Mutating a minibinder against an Enterococcus AAA family ATPase

Our target is an AAA family ATPase from Enterococcus, or possibly one domain of it: MVYTFFSGVHGVGKTTLMSRLKKNKEIKCFSASDLIRNSGKSIIKNQKFTSDIDENQLLLKQELLKIADKDQRIFLDGHFCLLNKEGNIENISFLTFEGTQLEKIVFLEENPVVICQRLFDRDGKKYDLEVIREFQKAEKLQAFKFSEENDIPIFVYNNESNFEELMLFVF

We start from this minibinder: GPGPNDVAVPNLMIYLGRGWWLQLIIYQSRSDPTRYVYEWYLLPEPDASGSEARYRRRAEALAERIFARLIKMKREEQ

This is the structural model for those sequences.
Amino acid sequence: MVYTFFSGVHGVGKTTLMSRLKKNKEIKCFSASDLIRNSGKSIIKNQKFTSDIDENQLLLKQELLKIADKDQRIFLDGHFCLLNKEGNIENISFLTFEGTQLEKIVFLEENPVVICQRLFDRDGKKYDLEVIREFQKAEKLQAFKFSEENDIPIFVYNNESNFEELMLFVF
Amino acid sequence: GPGPNDVAVPNLMIYLGRGWWLQLIIYQSRSDPTRYVYEWYLLPEPDASGSEARYRRRAEALAERIFARLIKMKREEQ
């Protein structure tokens, strides 16, 4: 079985969308962070990826390979980029996802001003608008690059699209 | 193609890679609301690359899968 990758920065509305999608009992939704957190914490010791992939990425890949064998429609809440402690954007290695049967990408996009407001409402602190703008731009660039390198279609979900169109794409 | 009284239901834009897009337009017949038709287009960006024939086959296959899914969903609603 294959899975659909839901890409988008924090504050873009992925949680609300995934909650809406979970109402369909034929699908299973996972988040990358939950897969890592709930894993057995065991890394495969044949460290062929260690120079290019950190431990969390190796754990995530192991868990993605396990879910790819399931006989259900799977949606993954994931990211192609991370914001590190220094505030710099770091790309997740594409090796994390290659071979895991990622079938299609949904990229969630939103006005950075709206994203900042949602994050303020959630966290109680102000986020730098230009950092959020650059982070969404970087996430989108990586999603499209992965799509090009792996022949994976992308649907961009934003204010110009609707839920019915999304449902037609993902099912 | 669709007639002047057919109503466009969704208009999906899907990126296929290397500058190629699929535009899928689905119409519902006004004279027989149980009937749907579709048309699709392969749209290049100015810098699109790779085999057009390959992307055309991918676009056609994807359009057919999405349309079949719509028909199944509409049948289940009835």
């Amino acid at each position: 079985m294959v899975y659909t990758f839901f890409s988008g920065v924090h504050g873009v509305g992925k949680t609300t969308l995934m909650s809406r999608l979970k109402k369909n009992k034929e699908i299973k939704c996972f988040s990358a962070s939950d897969l890592i957190r709930n894993s057995g914490k065991s890394i495969i010791k044949n460290q062929k990826f260690t120079s290019d992939i950190d431990e969390n990425q190796l754990l995530l890949k192991q868990e993605l390979l396990k879910i790819a064998d399931k006989d259900q429609r799977i949606f993954l809440d994931g990211h192609f980029c991370l914001l590190n402690k220094e505030g710099n954007i770091e790309n997740i290695s594409f090796l994390t996802f290659e071979g895991t049967q990622l079938e299609k990408i949904v990229f969630l996009e939103e006005n950075p001003v709206v994203i900042c407001q949602r994050l303020f409402d959630r966290d109680g602190k102000k986020y730098d608008l230009e950092v959020i703008r650059e982070f969404q731009k970087a996430e989108k660039l990586q999603a499209f690059k992965f799509s090009e390198e792996n022949d994976i279609p992308i649907f961009v979900y934003n204010n110009e699209s609707n839920f019915e169109e999304l449902m037609l794409f993902v099912f | 193609g669709p007639g002047p009284n057919d109503v466009a239901v969704p208009n999906l834009m899907i990126y296929l890679g290397r500058g190629w897009w699929l535009q899928l337009i689905i119409y519902q017949s006004r004279s027989d609301p149980t009937r749907y038709v579709y048309e699709w287009y392969l749209l290049p960006e100015p810098d699109a690359s790779g085999s057009e024939a390959r992307y055309r086959r991918r676009a056609e296959a994807l359009a057919e899968r999405i349309f079949a899914r719509l028909i199944k969903m509409k049948r289940e609603e009835q």

Every structure and binding outcome here is a computational prediction, and none has been measured.

Variant 1. The predicted grip of the R58M variant on the target neither tightens nor loosens compared with the starting design. R58, in the binder's helix, holds target D151 in three ways: it rests against it, forms a salt bridge with it and hydrogen bonds to its backbone. Methionine can make no salt bridge and only grazes D151. Elsewhere, binder L12, Y15 and M73 pick up target F155, I154 and M167, respectively, while binder P10 and L12 let go of target L168. The gains may offset the losses, and the starting design remains the current lead.

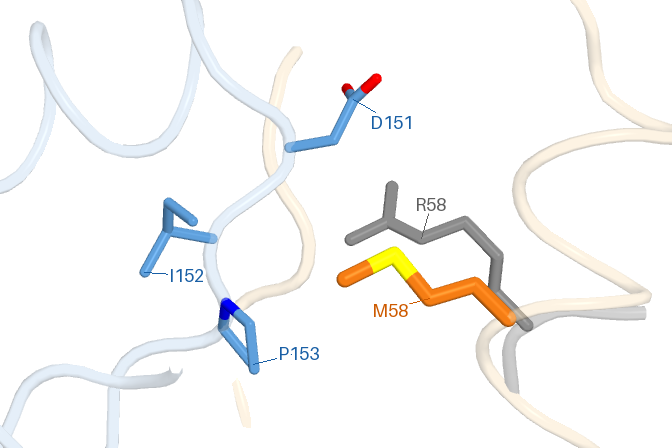
R58M is shown near target D151, I152 and P153, with the old side chain in gray, the new one in orange and target residues in blue. The close-ups each come from a single predicted structure, whose polar contacts are dashed; the text follows the consensus of the predictions, so the two can differ.

Variant 2. With the current lead as the baseline, M13K+L70F greatly raises predicted affinity for the target. Position 13, in the binder's first strand, hardly participates: methionine brushes target I154 and F155, and lysine brushes only F155. In the helix, F70 meets target L168 just as leucine did, but offers a broader hydrophobic face. The strand also engages more fully, with binder N11 gaining a backbone hydrogen bond to target E165, L12 reaching target F155, and Y15 reaching target I154. Binder R69 no longer sits near the like charge of target R73. We cannot divide the credit between the two mutations, and both go forward in the new lead.

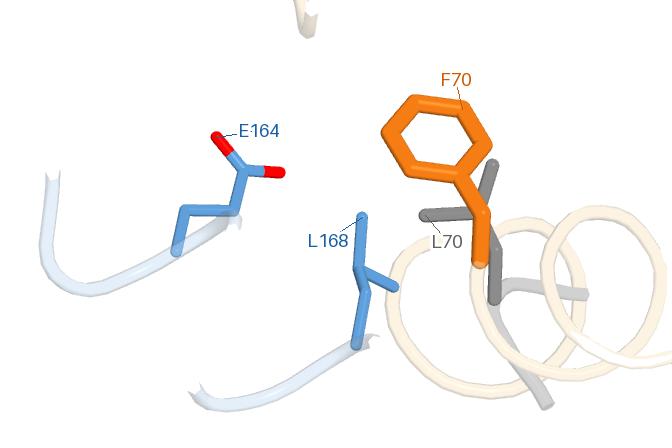
L70F is shown with target E164 and L168.

Variant 3. Next we have N11G+L12V on the binder, and predicted binding falls far below that of the current lead. In the lead, these first-strand residues supply the backbone hydrogen bond from N11 to target E165 and the contacts of L12 with target F155, E165 and L168. The variant cannot be placed reliably on the target, so we have no new contacts to inspect. Glycine may loosen the strand, and valine may be too short to span that surface, but either mutation could be responsible. We keep neither.

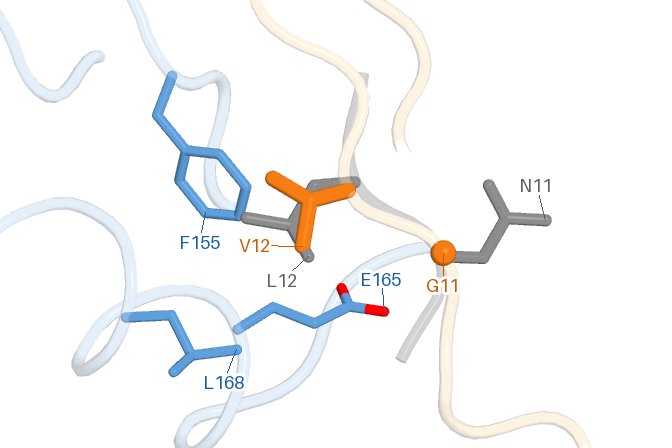
Binder positions 11 and 12, the sites of N11G+L12V, are shown with target F155, E165 and L168.

Variant 4. Against the target, R69S makes for a worse binder than the current lead in the prediction. R69 projects from the binder's helix and lies against F171, the target's last residue. Arginine has a long hydrocarbon stem beneath its charge, which can cover part of an aromatic ring. Serine scarcely reaches F171, so the lost coverage probably explains the decline. The lead stands.

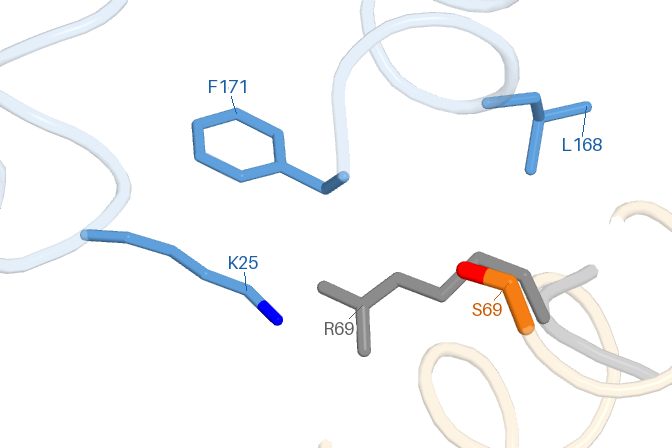
R69S is shown with target K25, L168 and F171.

Variant 5. Carrying P10E, the binder is expected to bind worse than the current lead. P10 sits in the loop just before the first strand and leans on target L168. Glutamate keeps that contact and adds one with target E164, but it brings a negative charge close to both E164 and E165. Repulsion from this acidic pair is the likely cost, perhaps along with the loss of proline's rigidity. A new hydrogen bond from binder Y55 to target D151 does not make up for it, and proline stays.

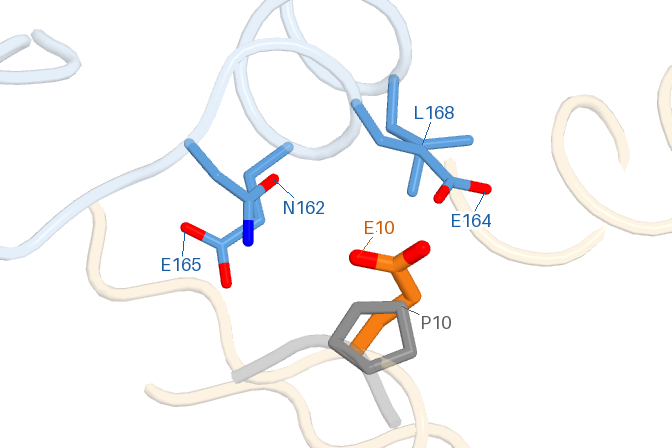
P10E is shown with target N162, E164, E165 and L168.

Variant 6. We enter R18E against the current lead, and the prediction comes back worse. R18, in the loop after the binder's first strand, lies against target E148 and forms a salt bridge with it. Reversing the charge removes that bridge, and the glutamate makes only glancing contact. Binder R69 also moves near target R73 again. As with P10E, an acidic side chain seems poorly suited to an acidic neighbor on the target, so we retain arginine.

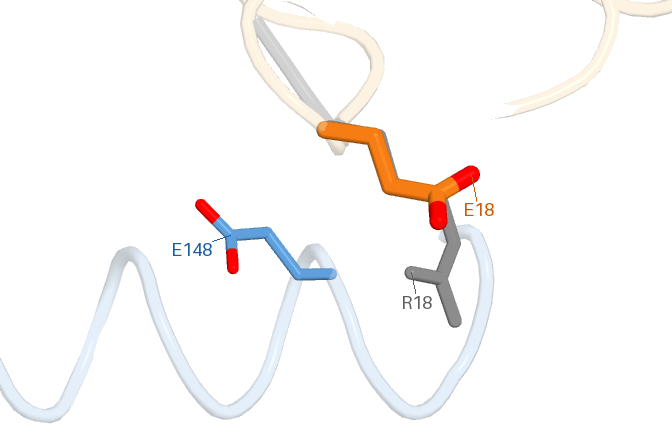
R18E is shown with target E148.

Variant 7. The modelled grip of the I66F variant on the target loosens relative to the current lead. I66, in the binder's helix, sits against target L168. Phenylalanine touches both L168 and F169, and binder I14 gains a contact with target P153, although binder R69 once more approaches target R73. More hydrophobic contact is evidently no guarantee of a better prediction. The ring may fit awkwardly here, but the contacts alone do not settle the cause. We leave this mutation behind.

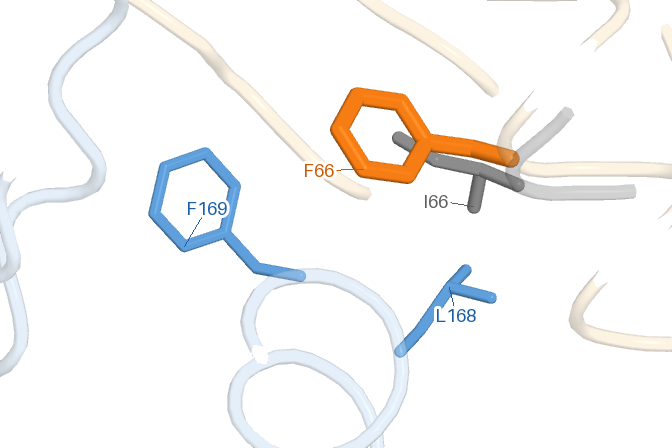
I66F is shown with target L168 and F169.

Variant 8. Taking the current lead as the baseline, R69Q raises the computed affinity for the target. Glutamine preserves this helix position's contact with target F171 and adds one with target L168. Compare serine, which also removes the charge but fares worse. Neutrality alone is therefore not enough, and the position appears to need a side chain long enough to reach the hydrophobic surface. Shedding a positive charge may help too, since target R73 comes close in some models. R69Q joins M13K+L70F in the new lead.

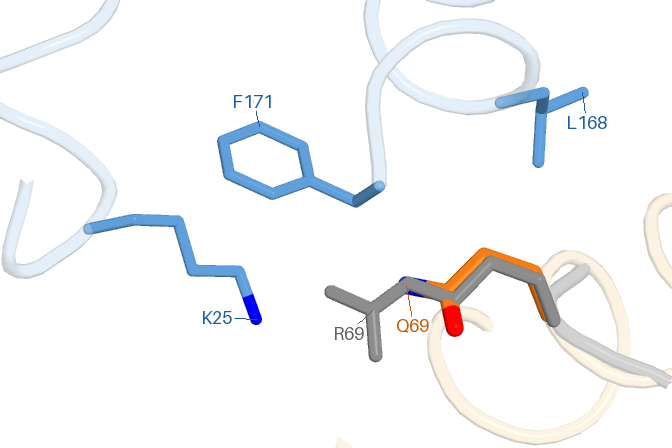
R69Q is shown with target K25, L168 and F171.

Variant 9. With I66V on the binder, predicted binding is down against the current lead. Valine still touches target L168, so the partner is unchanged, but the side chain is one carbon shorter and presumably fills the space less well. With both the larger phenylalanine and the smaller valine falling short, this helix position seems to favor isoleucine's particular size and shape. I66 stays.

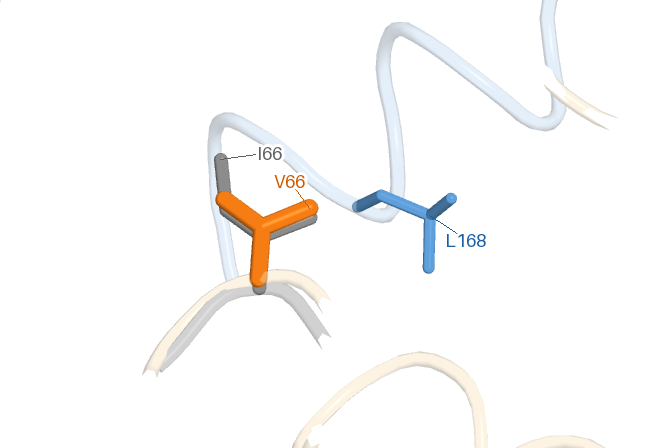
I66V is shown with target L168.

Variant 10. Against this target, L16A+R58M makes for a worse predicted binder than the current lead. L16, in the binder's first strand, lightly brushes target S147, D151 and P153, whereas alanine has no lasting contact. M58 gives up arginine's salt bridge and hydrogen bond to target D151 and settles against target P153. Binder L62 also gains P153, and binder R65 hydrogen bonds to the backbone of target F169. Because R58M alone made little difference, suspicion falls on L16A, though that comparison used an earlier design. Neither mutation is kept.

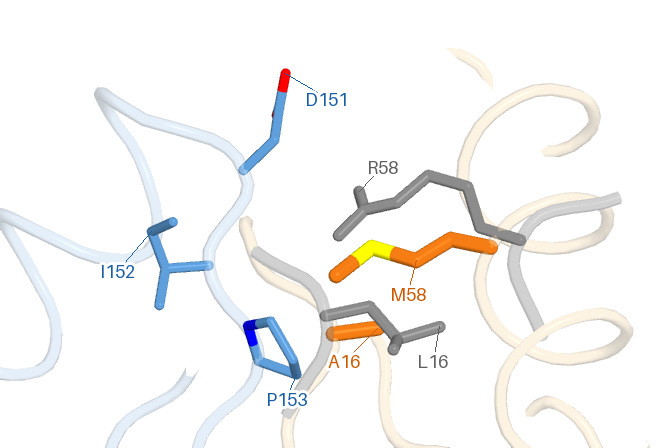
L16A+R58M is shown with target D151, I152 and P153.

Variant 11. Carrying Y15H, the binder is predicted to bind less well than the current lead. Y15 ties the first strand to target I154 through a backbone-to-backbone hydrogen bond. It also contacts target F144, S147, E148 and I154, and hydrogen bonds to E148. Histidine retains the backbone pairing and most of those neighbors, but its hydrogen bond goes to S147 instead. Binder I14 gains target P153, and binder R65 gains hydrogen bonds to the backbone of target F169 and F171, yet these do not compensate. Tyrosine's larger, less polar ring probably suits this surface better, and we keep it.

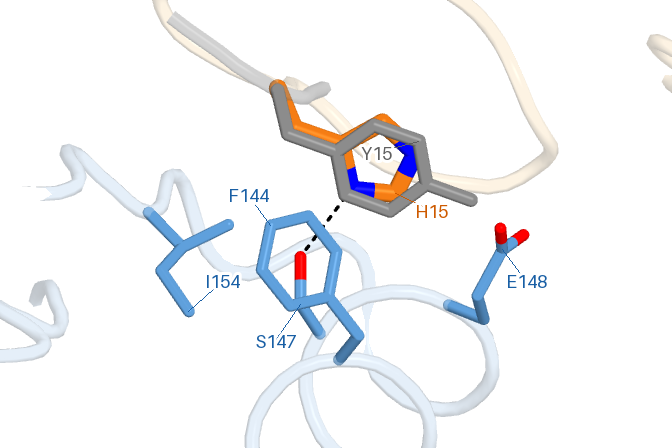
Y15H is shown with target F144, S147, E148 and I154.

Variant 12. We set L24P+R54K against the current lead, and the two come out about equivalent in predicted binding. Position 24, in the binder's second strand, has no persistent target contact as leucine or proline. In the helix, K54 preserves arginine's salt bridge to target D151, suggesting that either positive side chain can serve. Binder V9, L62 and M73 gain target E165, P153 and E164, respectively, while binder P10 loses target L168 and Y15 loses target S147. Proline usually disturbs a strand, but we see no net penalty for this pair. The lead is unchanged.

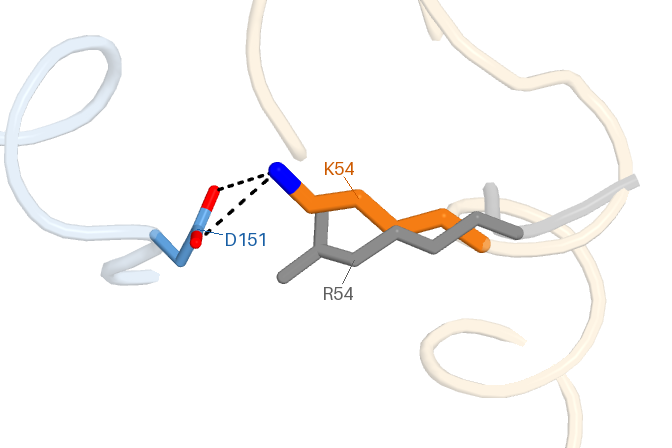
R54K is shown with target D151.

Variant 13. The predicted grip of the L16S variant loosens sharply compared with the current lead. Serine loses leucine's light contacts with target S147, D151 and P153, but these seem too slight to explain so large a drop. Leucine may instead support the binder's own fold, holding the first strand in position. That inference also fits the decline with L16A+R58M, where this side chain is likewise shortened. We keep L16.

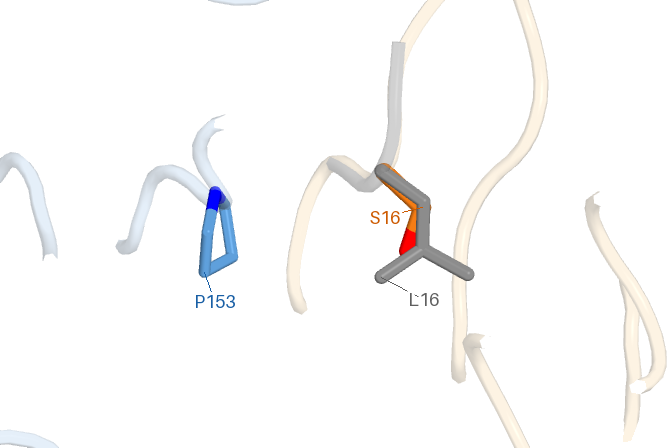
L16S is shown with target P153.

Variant 14. Measured against the current lead's prediction, I66M+K74L greatly lowers expected affinity for the target. Both mutations lie in the binder's helix. M66 adds target F169 to the existing contact with L168, much as phenylalanine did. K74 grazes target E164, while leucine loses both that contact and the complementary charge. Binder I14 gains target P153 and binder M73 gains target L168, but binder L12 loses L168. Methionine may disturb the fit around that leucine, although we cannot separate its effect from that of K74L. Both are dropped.

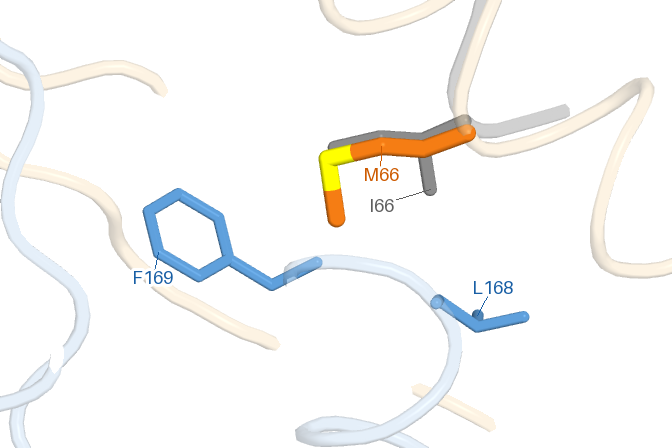
I66M is shown with target L168 and F169.

Variant 15. Now we put I14L on the binder, and computed binding is far down against the current lead. I14, in the first strand, rests on target F169. Leucine keeps that contact and adds target F155, while binder L62 gains target P153. However, binder Y15 loses target S147, and binder R58 loses its hydrogen bond to the backbone of target D151. Isoleucine branches close to the backbone and favors strands, so moving the branch outward may shift how the binder sits. The two residues have the same atoms, yet shape appears to matter greatly, and I14 stays.

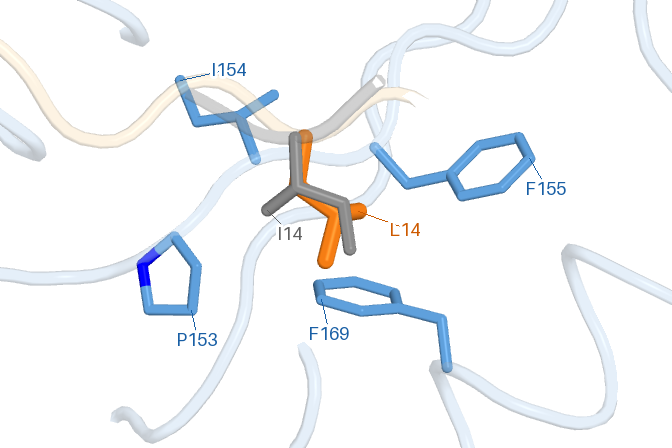
I14L is shown with target P153, I154, F155 and F169.

Variant 16. Against the target, V9M+L12Y makes for a much worse predicted binder than the current lead. V9, in the loop before the first strand, only skims target E165, while L12 nestles among target F155, E165 and L168. The variant yields no trustworthy bound arrangement, and tyrosine may simply be too bulky for that space. Both variants that replace L12 lose a reliable placement, which points toward that position, but each carries a second mutation. The lead stands.

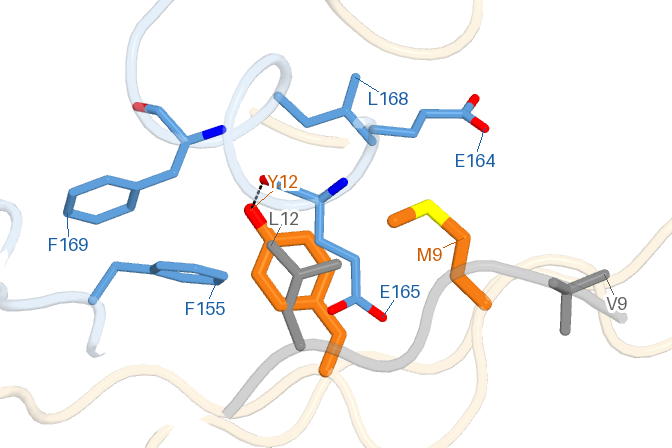
Binder positions 9 and 12, the sites of V9M+L12Y, are shown with target F155, E164, E165, L168 and F169.

Variant 17. Carrying L24A, the binder is predicted to bind better than the current lead. Neither leucine nor alanine at this second-strand position makes sustained contact with the target, so the effect is presumably indirect. Binder I14 gains target P153, and binder K74 forms a salt bridge with target E164. A smaller side chain may let the binder's strands and helix settle differently, though L24P+R54K brought no such improvement, and the mechanism remains uncertain. L24A is carried forward.

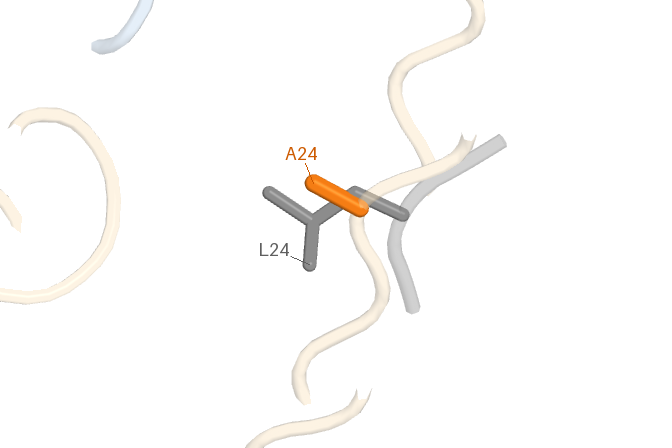
L24A is shown on the binder, with no target residue near enough to be drawn.

The best design overall carries M13K+L24A+R69Q+L70F. Its modelled interface is confident, and its predicted binding is far better than that of the starting design. Here is its sequence: GPGPNDVAVPNLKIYLGRGWWLQAIIYQSRSDPTRYVYEWYLLPEPDASGSEARYRRRAEALAERIFAQFIKMKREEQ

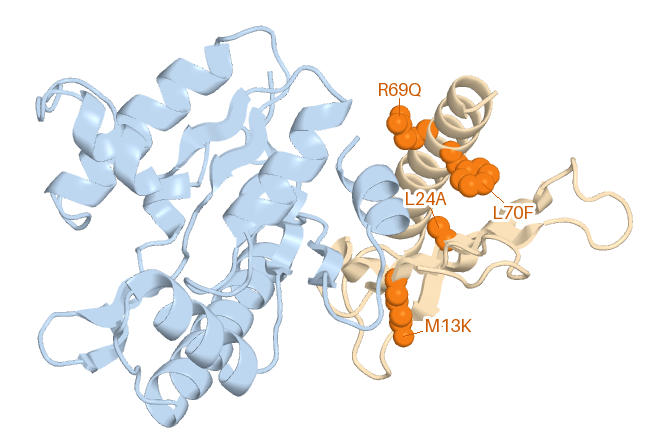
The whole final complex is shown with the target in pale blue, the binder in pale orange and the side chains that differ from the start as orange spheres.

So what does this target want? The predictions favor a strand and a helix that together cover its hydrophobic patch at P153, F155, L168, F169 and F171. On the binder's strand, they favor leucine at 12, isoleucine at 14 and tyrosine at 15, with backbone hydrogen bonds to target E165 and I154. Y15 and binder W21 cover target F144. Around target L168, the favored binder residues are proline at 10, isoleucine at 66 and a neutral side chain with glutamine's reach at 69. Phenylalanine at 70 belongs to this group too, although its benefit is seen only together with M13K.

At the acidic edges, the predictions favor arginine over glutamate at binder position 18, near target E148, and accept arginine or lysine at 54, opposite target D151. Binder R58 and K74 also form salt bridges, to target D151 and E164, though R58 is replaceable in the starting design. Away from the main contacts, the models prefer leucine at binder position 16 and alanine at 24. They argue against placing acids beside the target's glutamates, shortening the side chains at 16 or 69 to something as small as serine, and assuming that one hydrophobic residue can stand in for another at 14 or 66.